# Swapping side chains on a nanobody against a putative transcriptional regulator

The target was a putative transcriptional regulatory protein from Gammaproteobacteria, possibly just one domain of it.

Target sequence: MTQYYFNGCIINQEIIFNANMNELRPLAGDGECISLNAPTARCLLLLLQNCGKVISRDEFLAAVWETRGVVVSQNTFYQNISLLRKSLVKAGLSEDIIITVRQKGFSVAPNTLVISSL

Starting nanobody, numbered sequentially along the chain: QVQLQESGGGLVQAGGSLRLSCAASGSIFGILIMGWYRQAPGKQRELLASITSDGDTKYADSVKDRFTISRDNAKNTVYLQINSLKPEDTAVYYCNSVQLLLSGELVDYWGQGTQVTVSS

Predicted structure:
């Protein structure tokens, strides 16, 4: 974040993420909005703000939960990543944009186009 | 508010070409992406092509060999070149923009549409 949080972005010219409402919707116009719970939306935001970088599990736990005074299990974290992937596909994303980097964490897939607060 | 004005539609014989234009005016700051859609009677509106403010393009598989989207940023205008037209391309063609407002909201704007009719 430079000066202000961004409130939304377009991913791969396929879906729109509304970060204020924690919603995904298809760019095609007629699809349903898919609601994300708050920690799942924060996981997505962390990934999108760090395109090109690998984010470790511990970084997710710290940024998404521990900053809010909440401690969750590793299983809860992995369930959130799984739910995020399902939600992106349901909203209309044709390719998985979340890459598991073995023994290091997760990243946004190379060549993912993210258009946000310019 | 953003206003979108489409032009360039009309009647054309199969195998012909048209160039559609969509001029954006008004409060155009923050437009992130513009796109072309079409809707035939009784069918859902379908996305054909989109172009970002940086010039990245994406096409529906059904049209990617025949249609080309382009943008003139100085004129705030997006074009759709539609070649090798077939009767099944007959539809109303709509321009759309997605704008990021200063409030942080994302808002869609639509043009009124331009009719393309392809005769055999």
């Amino acid at each position: 974040m430079t000066q202000y949080y961004f409130n939304g972005c377009i991913i791969n010219q396929e879906i729109i993420f509304n970060a204020n409402m924690n919603e995904l919707r298809p760019l095609a116009g007629d699809g349903e909005c898919i609601s994300l719970n708050a920690p799942t939306a924060r996981c997505l935001l962390l990934l999108l703000q760090n395109c090109g970088k690998v984010i470790s599990r511990d970084e997710f736990l710290a940024a998404v939960w521990e900053t809010r005074g909440v401690v969750v299990s590793q299983n809860t974290f992995y369930q959130n990543i799984s739910l995020l992937r399902k939600s992106l596909v349901k909203a209309g994303l044709s390719e998985d944009i979340i890459i598991t980097v073995r023994q290091k964490g997760f990243s946004v897939a190379p060549n993912t186009l993210v258009i946000s607060s310019l | 508010q953003v206003q979108l004005q489409e032009s360039g539609g009309g009647l054309v014989q199969a195998g012909g070409s048209l160039r559609l234009s969509c001029a954006a005016s008004g409060s155009i700051f923050g437009i992130l992406i513009m796109g072309w859609y079409r809707q035939a009677p009784g069918k859902q509106r379908e996305l054909l092509a989109s172009i970002t403010s940086d010039g990245d393009t994406k096409y529906a598989d059904s049209v990617k060999d025949r249609f080309t989207i382009s943008r003139d940023n100085a004129k705030n205008t997006v074009y759709l070149q539609i070649n090798s037209l077939k009767p099944e391309d007959t539809a109303v063609y709509y321009c759309n923009s997605v704008q990021l407002l200063l409030s942080g909201e994302l808002v869609d704007y639509w043009g009124q549409g331009t009719q393309v009719t392809v005769s055999s």

All structures here were computed, and each outcome reflects a predicted score for the interface rather than a measurement.

## Trial 1: K58L + G104L

The nanobody's K58, in CDR2, lay against target Q13 and formed a salt bridge with target E14, while G104 in CDR3 grazed target N7. The variant scored below the starting design and was dropped. It had no reliable pose, though leucine's inability to pair with E14 was a plausible cost.

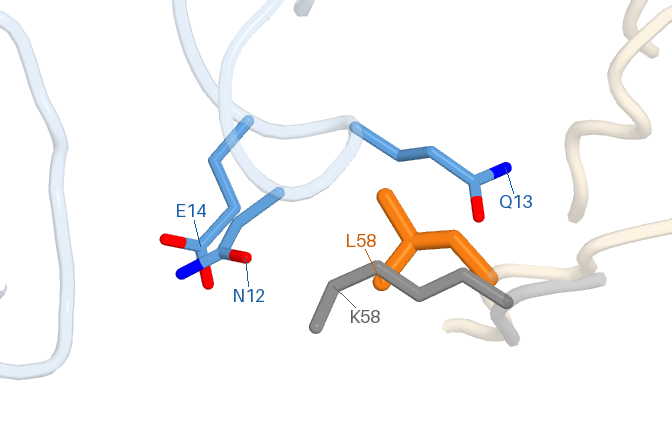
K58L overlaid on the earlier pose near target N12, Q13 and E14, with the old side chain gray, the new one orange and target residues blue. Only one of the repeated predictions is pictured each time, with dashes for its possible hydrogen bonds; the text follows the consensus of the predictions, so the two can differ.

## Trial 2: T52S + L100H + L106V

T52 in CDR2 rested on target Q13 and I115. In CDR3, L100 met target S117, and L106 met target G8 and I16. This combination was inferior by the score. Its placement was uncertain, but smaller or more polar side chains may have weakened the packing.

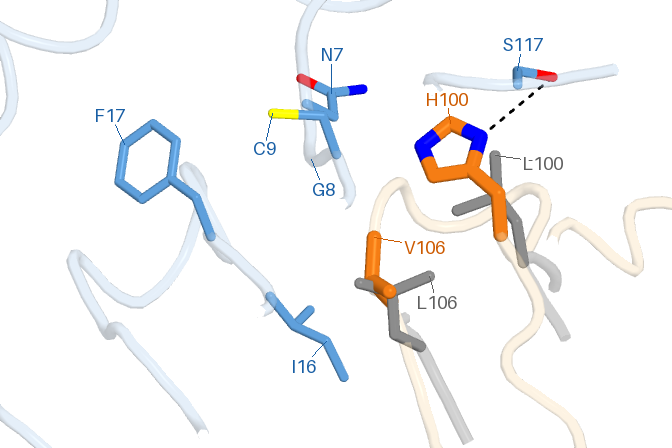
L106V and L100H with target N7, G8, C9, I16, F17 and S117.

## Trial 3: I33L + D108Q

I33 in CDR1 touched target I10 and Q13, and D108 in CDR3 made a salt bridge with target R25. The pair scored far above the start and became the working design.

The nanobody shifted. L33 kept Q13, while Q108 formed a backbone-to-backbone hydrogen bond with target Y4 and another hydrogen bond to the backbone of target L27. L106 now paired backbones with target F6, and L101 met target Y5. Pairing CDR3 along this target strand probably outweighed the lost salt bridge and packing by L32 and T52, though neither swap was tested alone.

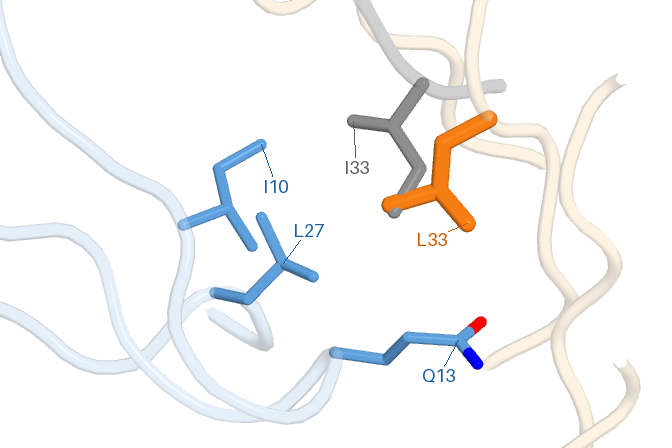
I33L beside target I10, Q13 and L27.

## Trial 4: D56N + E105D

D56 in CDR2 brushed target Q13 and L113, and E105 in CDR3 skimmed target Y5, F6 and N7. The score was essentially unchanged, so the working design stayed. Both replacements also made only glancing contact, suggesting that these mild swaps had little to disturb.

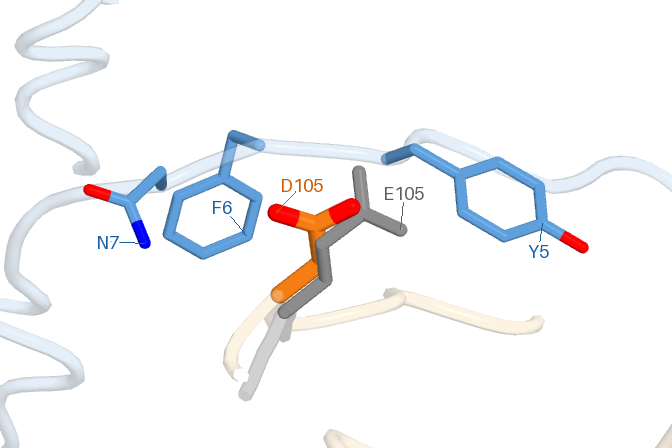
E105D near target Y5, F6 and N7.

## Trial 5: T52G + L106R

T52 now only grazed target Q13, L113 and I115, whereas L106 paired backbones with target F6 and lay against F6 and S117. These swaps were expected to reduce affinity greatly. No dependable pose emerged. Arginine may have put a charge where nonpolar packing was needed, but removing the threonine could also have mattered.

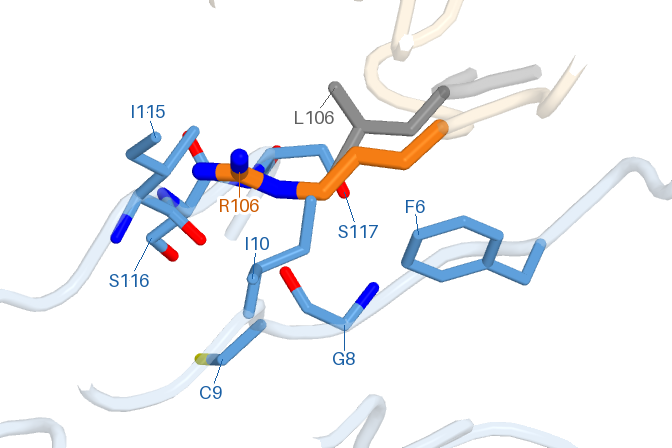
L106R overlaid on the earlier pose, among target F6, G8, C9, I10 and I115 to S117.

## Trial 6: G104Y + Y109R

Within CDR3, G104 lightly touched target N7 and S117, and Y109 leaned on target Q3. The variant fell far below the working design in score. Y104 only brushed S117, and R109 met target T2. L106 lost its hold on target F6 and L101 left target Y5, so disrupted strand pairing was the likely cause.

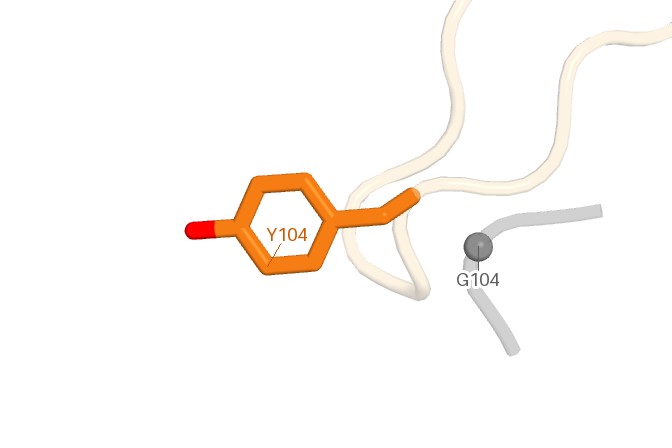
G104Y, with no target residue near enough to be drawn.

## Trial 7: L33F + E105D

L33 sat against target Q13, and E105 lay at the fringe of target Y5, F6 and N7. By the score, the result was inferior. F33 additionally reached target I10 and I115, and D105 stayed peripheral, but K58 lost its salt bridge to target E14. The larger ring may have gained packing at the expense of that charge pair.

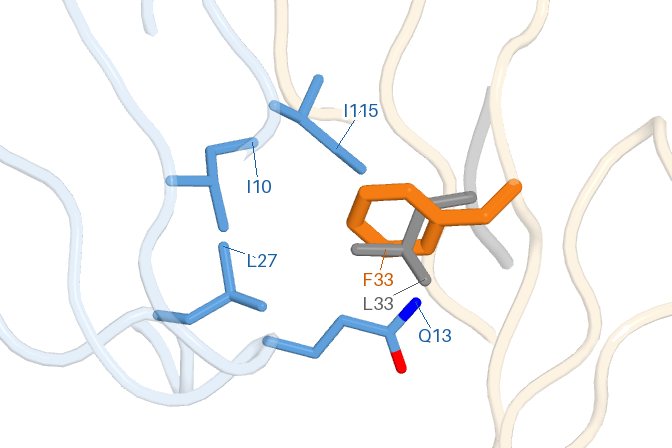
L33F among target I10, Q13, L27 and I115.

## Trial 8: D56G + L101I

D56 made slight contact with target Q13 and L113, while L101 in CDR3 rested on target Y5. This variant scored level with the working design and was not kept. G56 had no lasting contact, and I101 still covered Y5, apparently doing leucine's job equally well.

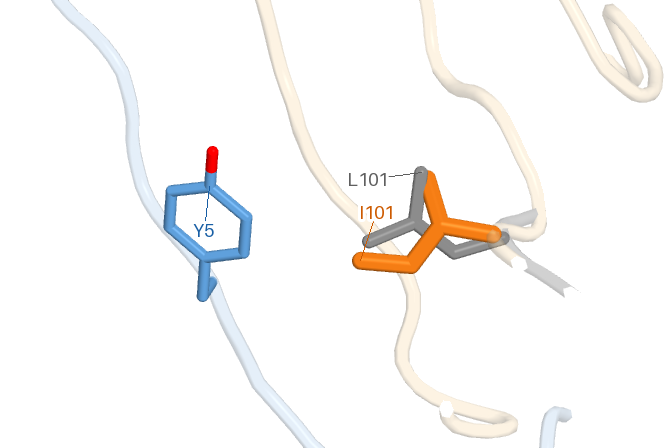
L101I against target Y5.

## Trial 9: K58G + E105D

K58 supplied packing on target Q13 and E14 and the salt bridge to E14, while E105 skirted target Y5 to N7. A large reduction in affinity was expected from this pair. G58 merely grazed Q13, and D105 remained marginal. Since E105D had been tolerated in trial 4, losing the lysine was the likelier explanation.

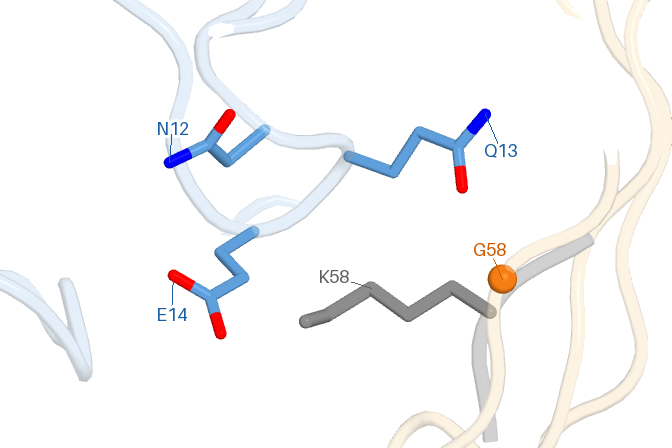
K58G beside target N12, Q13 and E14.

## Trial 10: S50H + K58Y + V98Y

S50 in CDR2 hydrogen-bonded to target Q13, K58 paired with target E14, and V98 in CDR3 touched target I10. The triple swap was far inferior by the score. The complex could not be modelled with confidence, but three new rings may have crowded the interface, and tyrosine could not replace lysine's charge.

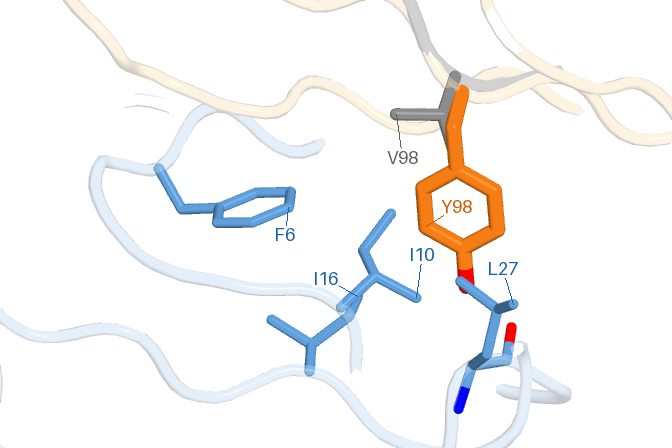
V98Y overlaid on the earlier pose, near target F6, I10, I16 and L27.

## Trial 11: E105L + L106M + V107Y

Along CDR3, E105 brushed target Y5 to N7, L106 held target F6 and S117, and V107 lay on target Y5. The score hardly moved, and the working design stood. L105 packed against target N7, M106 kept the backbone bond while reaching target I115 and S116, and Y107 hydrogen-bonded to target Q3. Flexible, nonpolar methionine seemed to fit, yet the extra contacts brought no net gain.

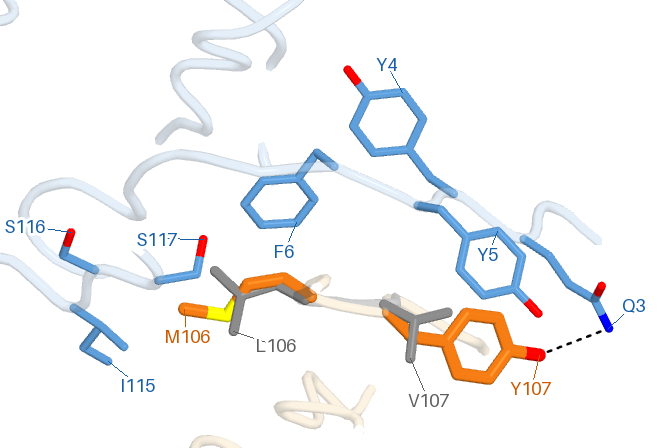
L106M and V107Y with target Q3 to F6 and I115 to S117.

## Trial 12: S50L + L106W

S50 offered a hydrogen bond to target Q13, and L106 sat against target F6 and S117. Together the swaps scored far below the working design. No trustworthy pose was found. Leucine lacks serine's hydroxyl and tryptophan is much bulkier than leucine, so either could have been responsible.

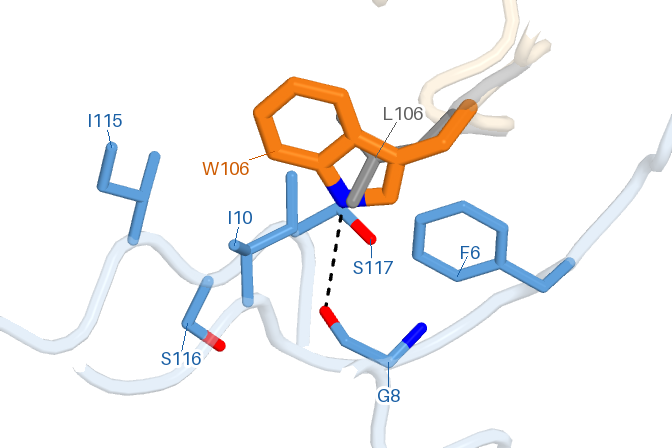
L106W among target F6, G8, I10 and I115 to S117.

## Trial 13: F29S + V107A

F29 in CDR1 had no consistent contact with the target, and V107 touched target Y5. This pair was superior by the score and was carried into the working design. S29 stayed clear of the target and A107 still met Y5, so the contacts did not explain the gain.

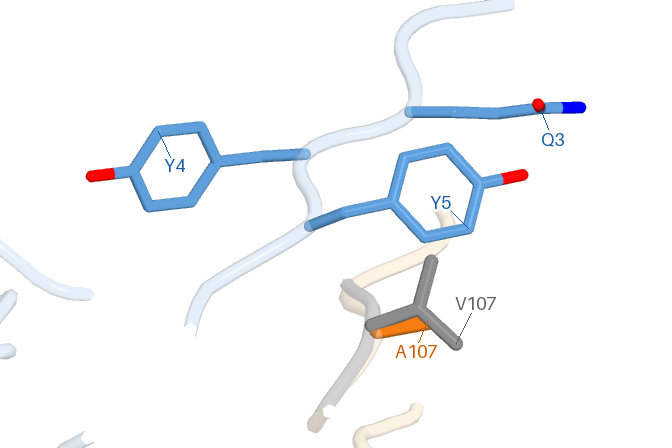
V107A beside target Q3, Y4 and Y5.

## Trial 14: D56N + T57I + E105D

D56 and its CDR2 neighbour T57 both grazed target Q13, with D56 also near target L113 and E105 skimming target Y5 to N7. The swaps were expected to enhance affinity, and all three joined the working design.

N56 settled against L113, I57 made no steady contact, and D105 stayed at the edge. S50 added a backbone hydrogen bond to Q13, and framework R45 packed against target D30. D56N + E105D had been neutral in trial 4, so T57I may have helped indirectly, although the design had changed in between.

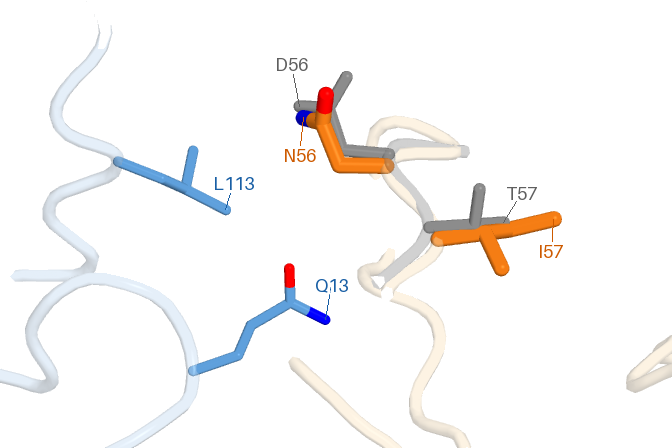
D56N and T57I near target Q13 and L113.

## Trial 15: L101M + Y109F

L101 rested on target Y5, and Y109 on target Q3. The variant was neither superior nor inferior by the score, and was set aside. Both contacts survived, suggesting that methionine could supply the nonpolar surface and that the tyrosine hydroxyl was dispensable.

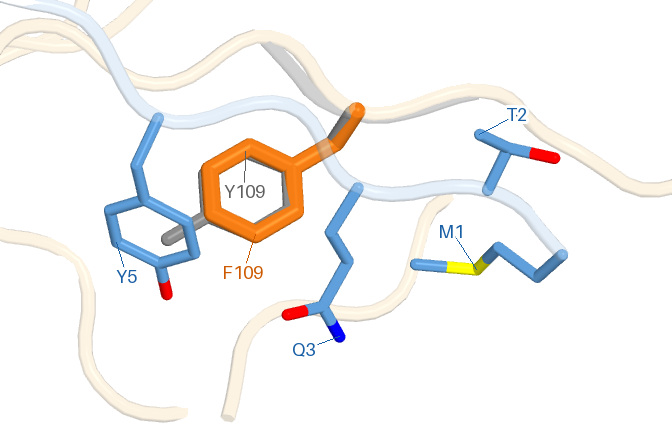
Y109F with target M1, T2, Q3 and Y5.

## Trial 16: L106F + Q108G

L106 and Q108 paired backbones with target F6 and Y4, respectively, and Q108 also bonded to the backbone of target L27. The score landed far below that of the working design. Both strand bonds persisted, and F106 reached target I10, I115 and S116. However, G108 lost the L27 bond, R45 left target D30, and L32 left I115. Backbone pairing alone was apparently not enough.

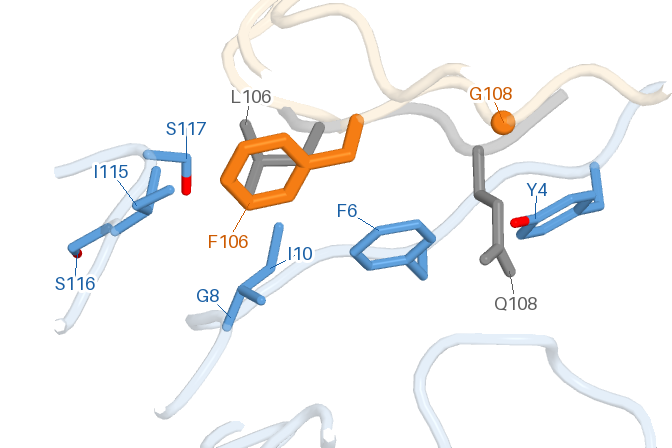
L106F and Q108G with target Y4, F6, G8, I10 and I115 to S117.

## Trial 17: S50T + L101G

S50 made two hydrogen bonds to target Q13, one through its backbone, and L101 covered target Y5. These swaps were expected to reduce affinity. T50 kept only one bond, G101 lost Y5, and Q108 no longer bonded to target L27. New framework contacts with L27, from Y37 and L47, seemingly could not compensate.

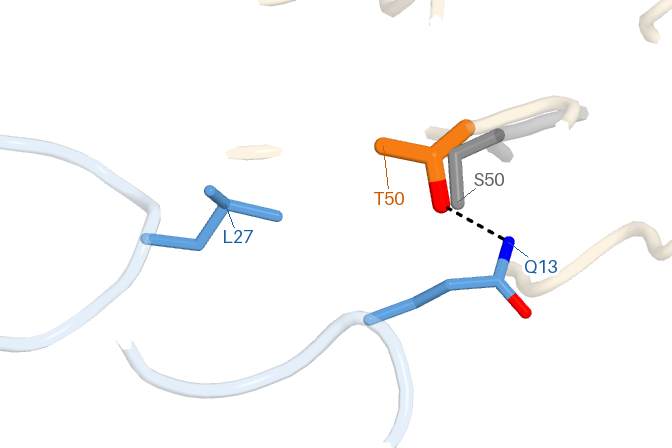
S50T beside target Q13 and L27.

## Trial 18: T52D + L106R

T52 was again packed against target Q13 and I115, and L106 against target F6 and S117. By the score, this variant was far inferior. As in trial 5, which shared L106R, the pose was unresolved. Charges probably suited these packing sites poorly, though both trials also changed T52.

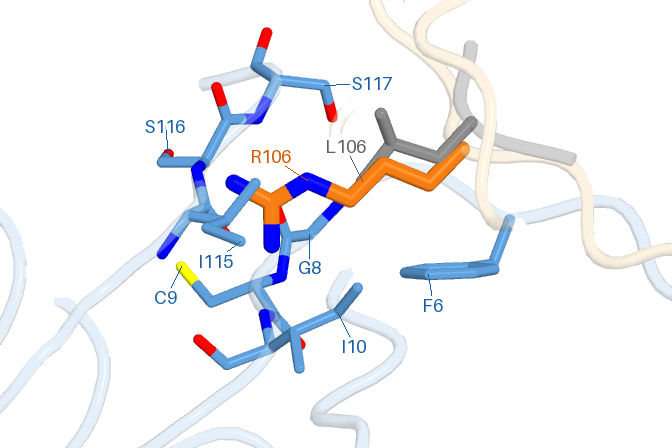
L106R overlaid on the earlier pose, near target F6, G8 to I10 and I115 to S117.

## Trial 19: L33R + L106P

L33 lay against target Q13 and L27, while L106 shared its backbone hydrogen bond with target F6. The variant scored far below the working design. The nanobody moved, with R33 bonding to Q13 and P106 landing on target I16 and R25. Proline has no backbone NH to donate, which may have helped undo the strand pairing.

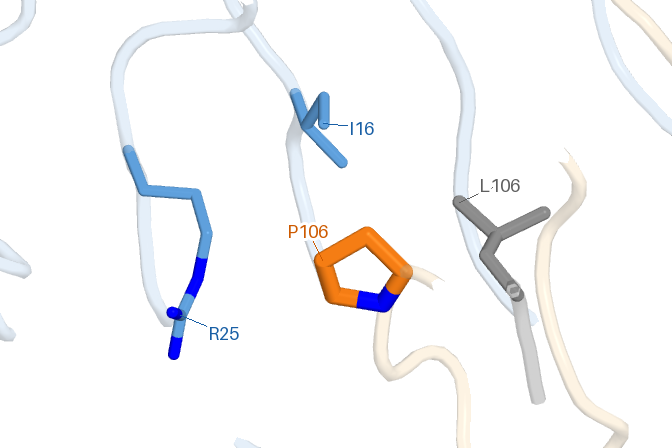
L106P near target I16 and R25, with the old binder overlaid on the new pose.

## What the predictions favor for this target

The best design came from trial 14 and scored far above the start, carrying F29S + I33L + D56N + T57I + E105D + V107A + D108Q.

Final nanobody: QVQLQESGGGLVQAGGSLRLSCAASGSISGILLMGWYRQAPGKQRELLASITSDGNIKYADSVKDRFTISRDNAKNTVYLQINSLKPEDTAVYYCNSVQLLLSGDLAQYWGQGTQVTVSS

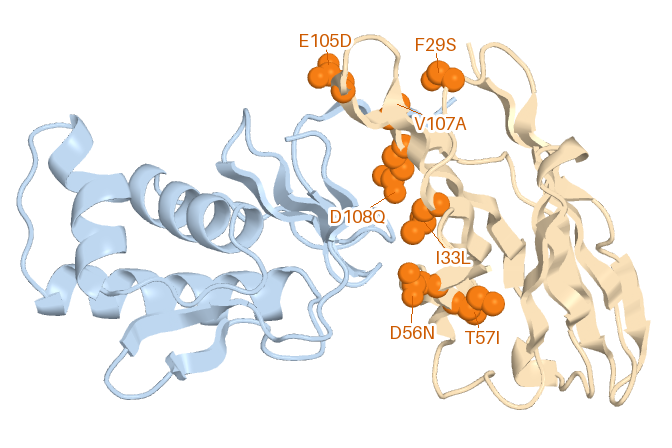
The final complex, with the target pale blue, the nanobody pale orange and side chains changed from the start as orange spheres.

Above all, the predictions favor CDR3 lying along the target strand, with nanobody positions 106 and 108 pairing backbones with target F6 and Y4. Position 106 suits leucine or methionine, and glutamine at 108 adds a bond to target L27. Nearby, an aliphatic side chain at 101 and a small one at 107 cover target Y5, while an aromatic ring at 109 meets target Q3.

Around target Q13, the preferred nanobody residues are leucine at 33, a small hydrogen-bonding serine at 50, threonine at 52, and lysine at 58 for the salt bridge to target E14. Positions 56 and 105 are more forgiving.

The predictions argue against removing K58, enlarging S50 or G104, using glycine at 101 or 108, and placing arginine, proline or a large ring at 106. Because every trial combined swaps, these warnings remain inferences about individual positions.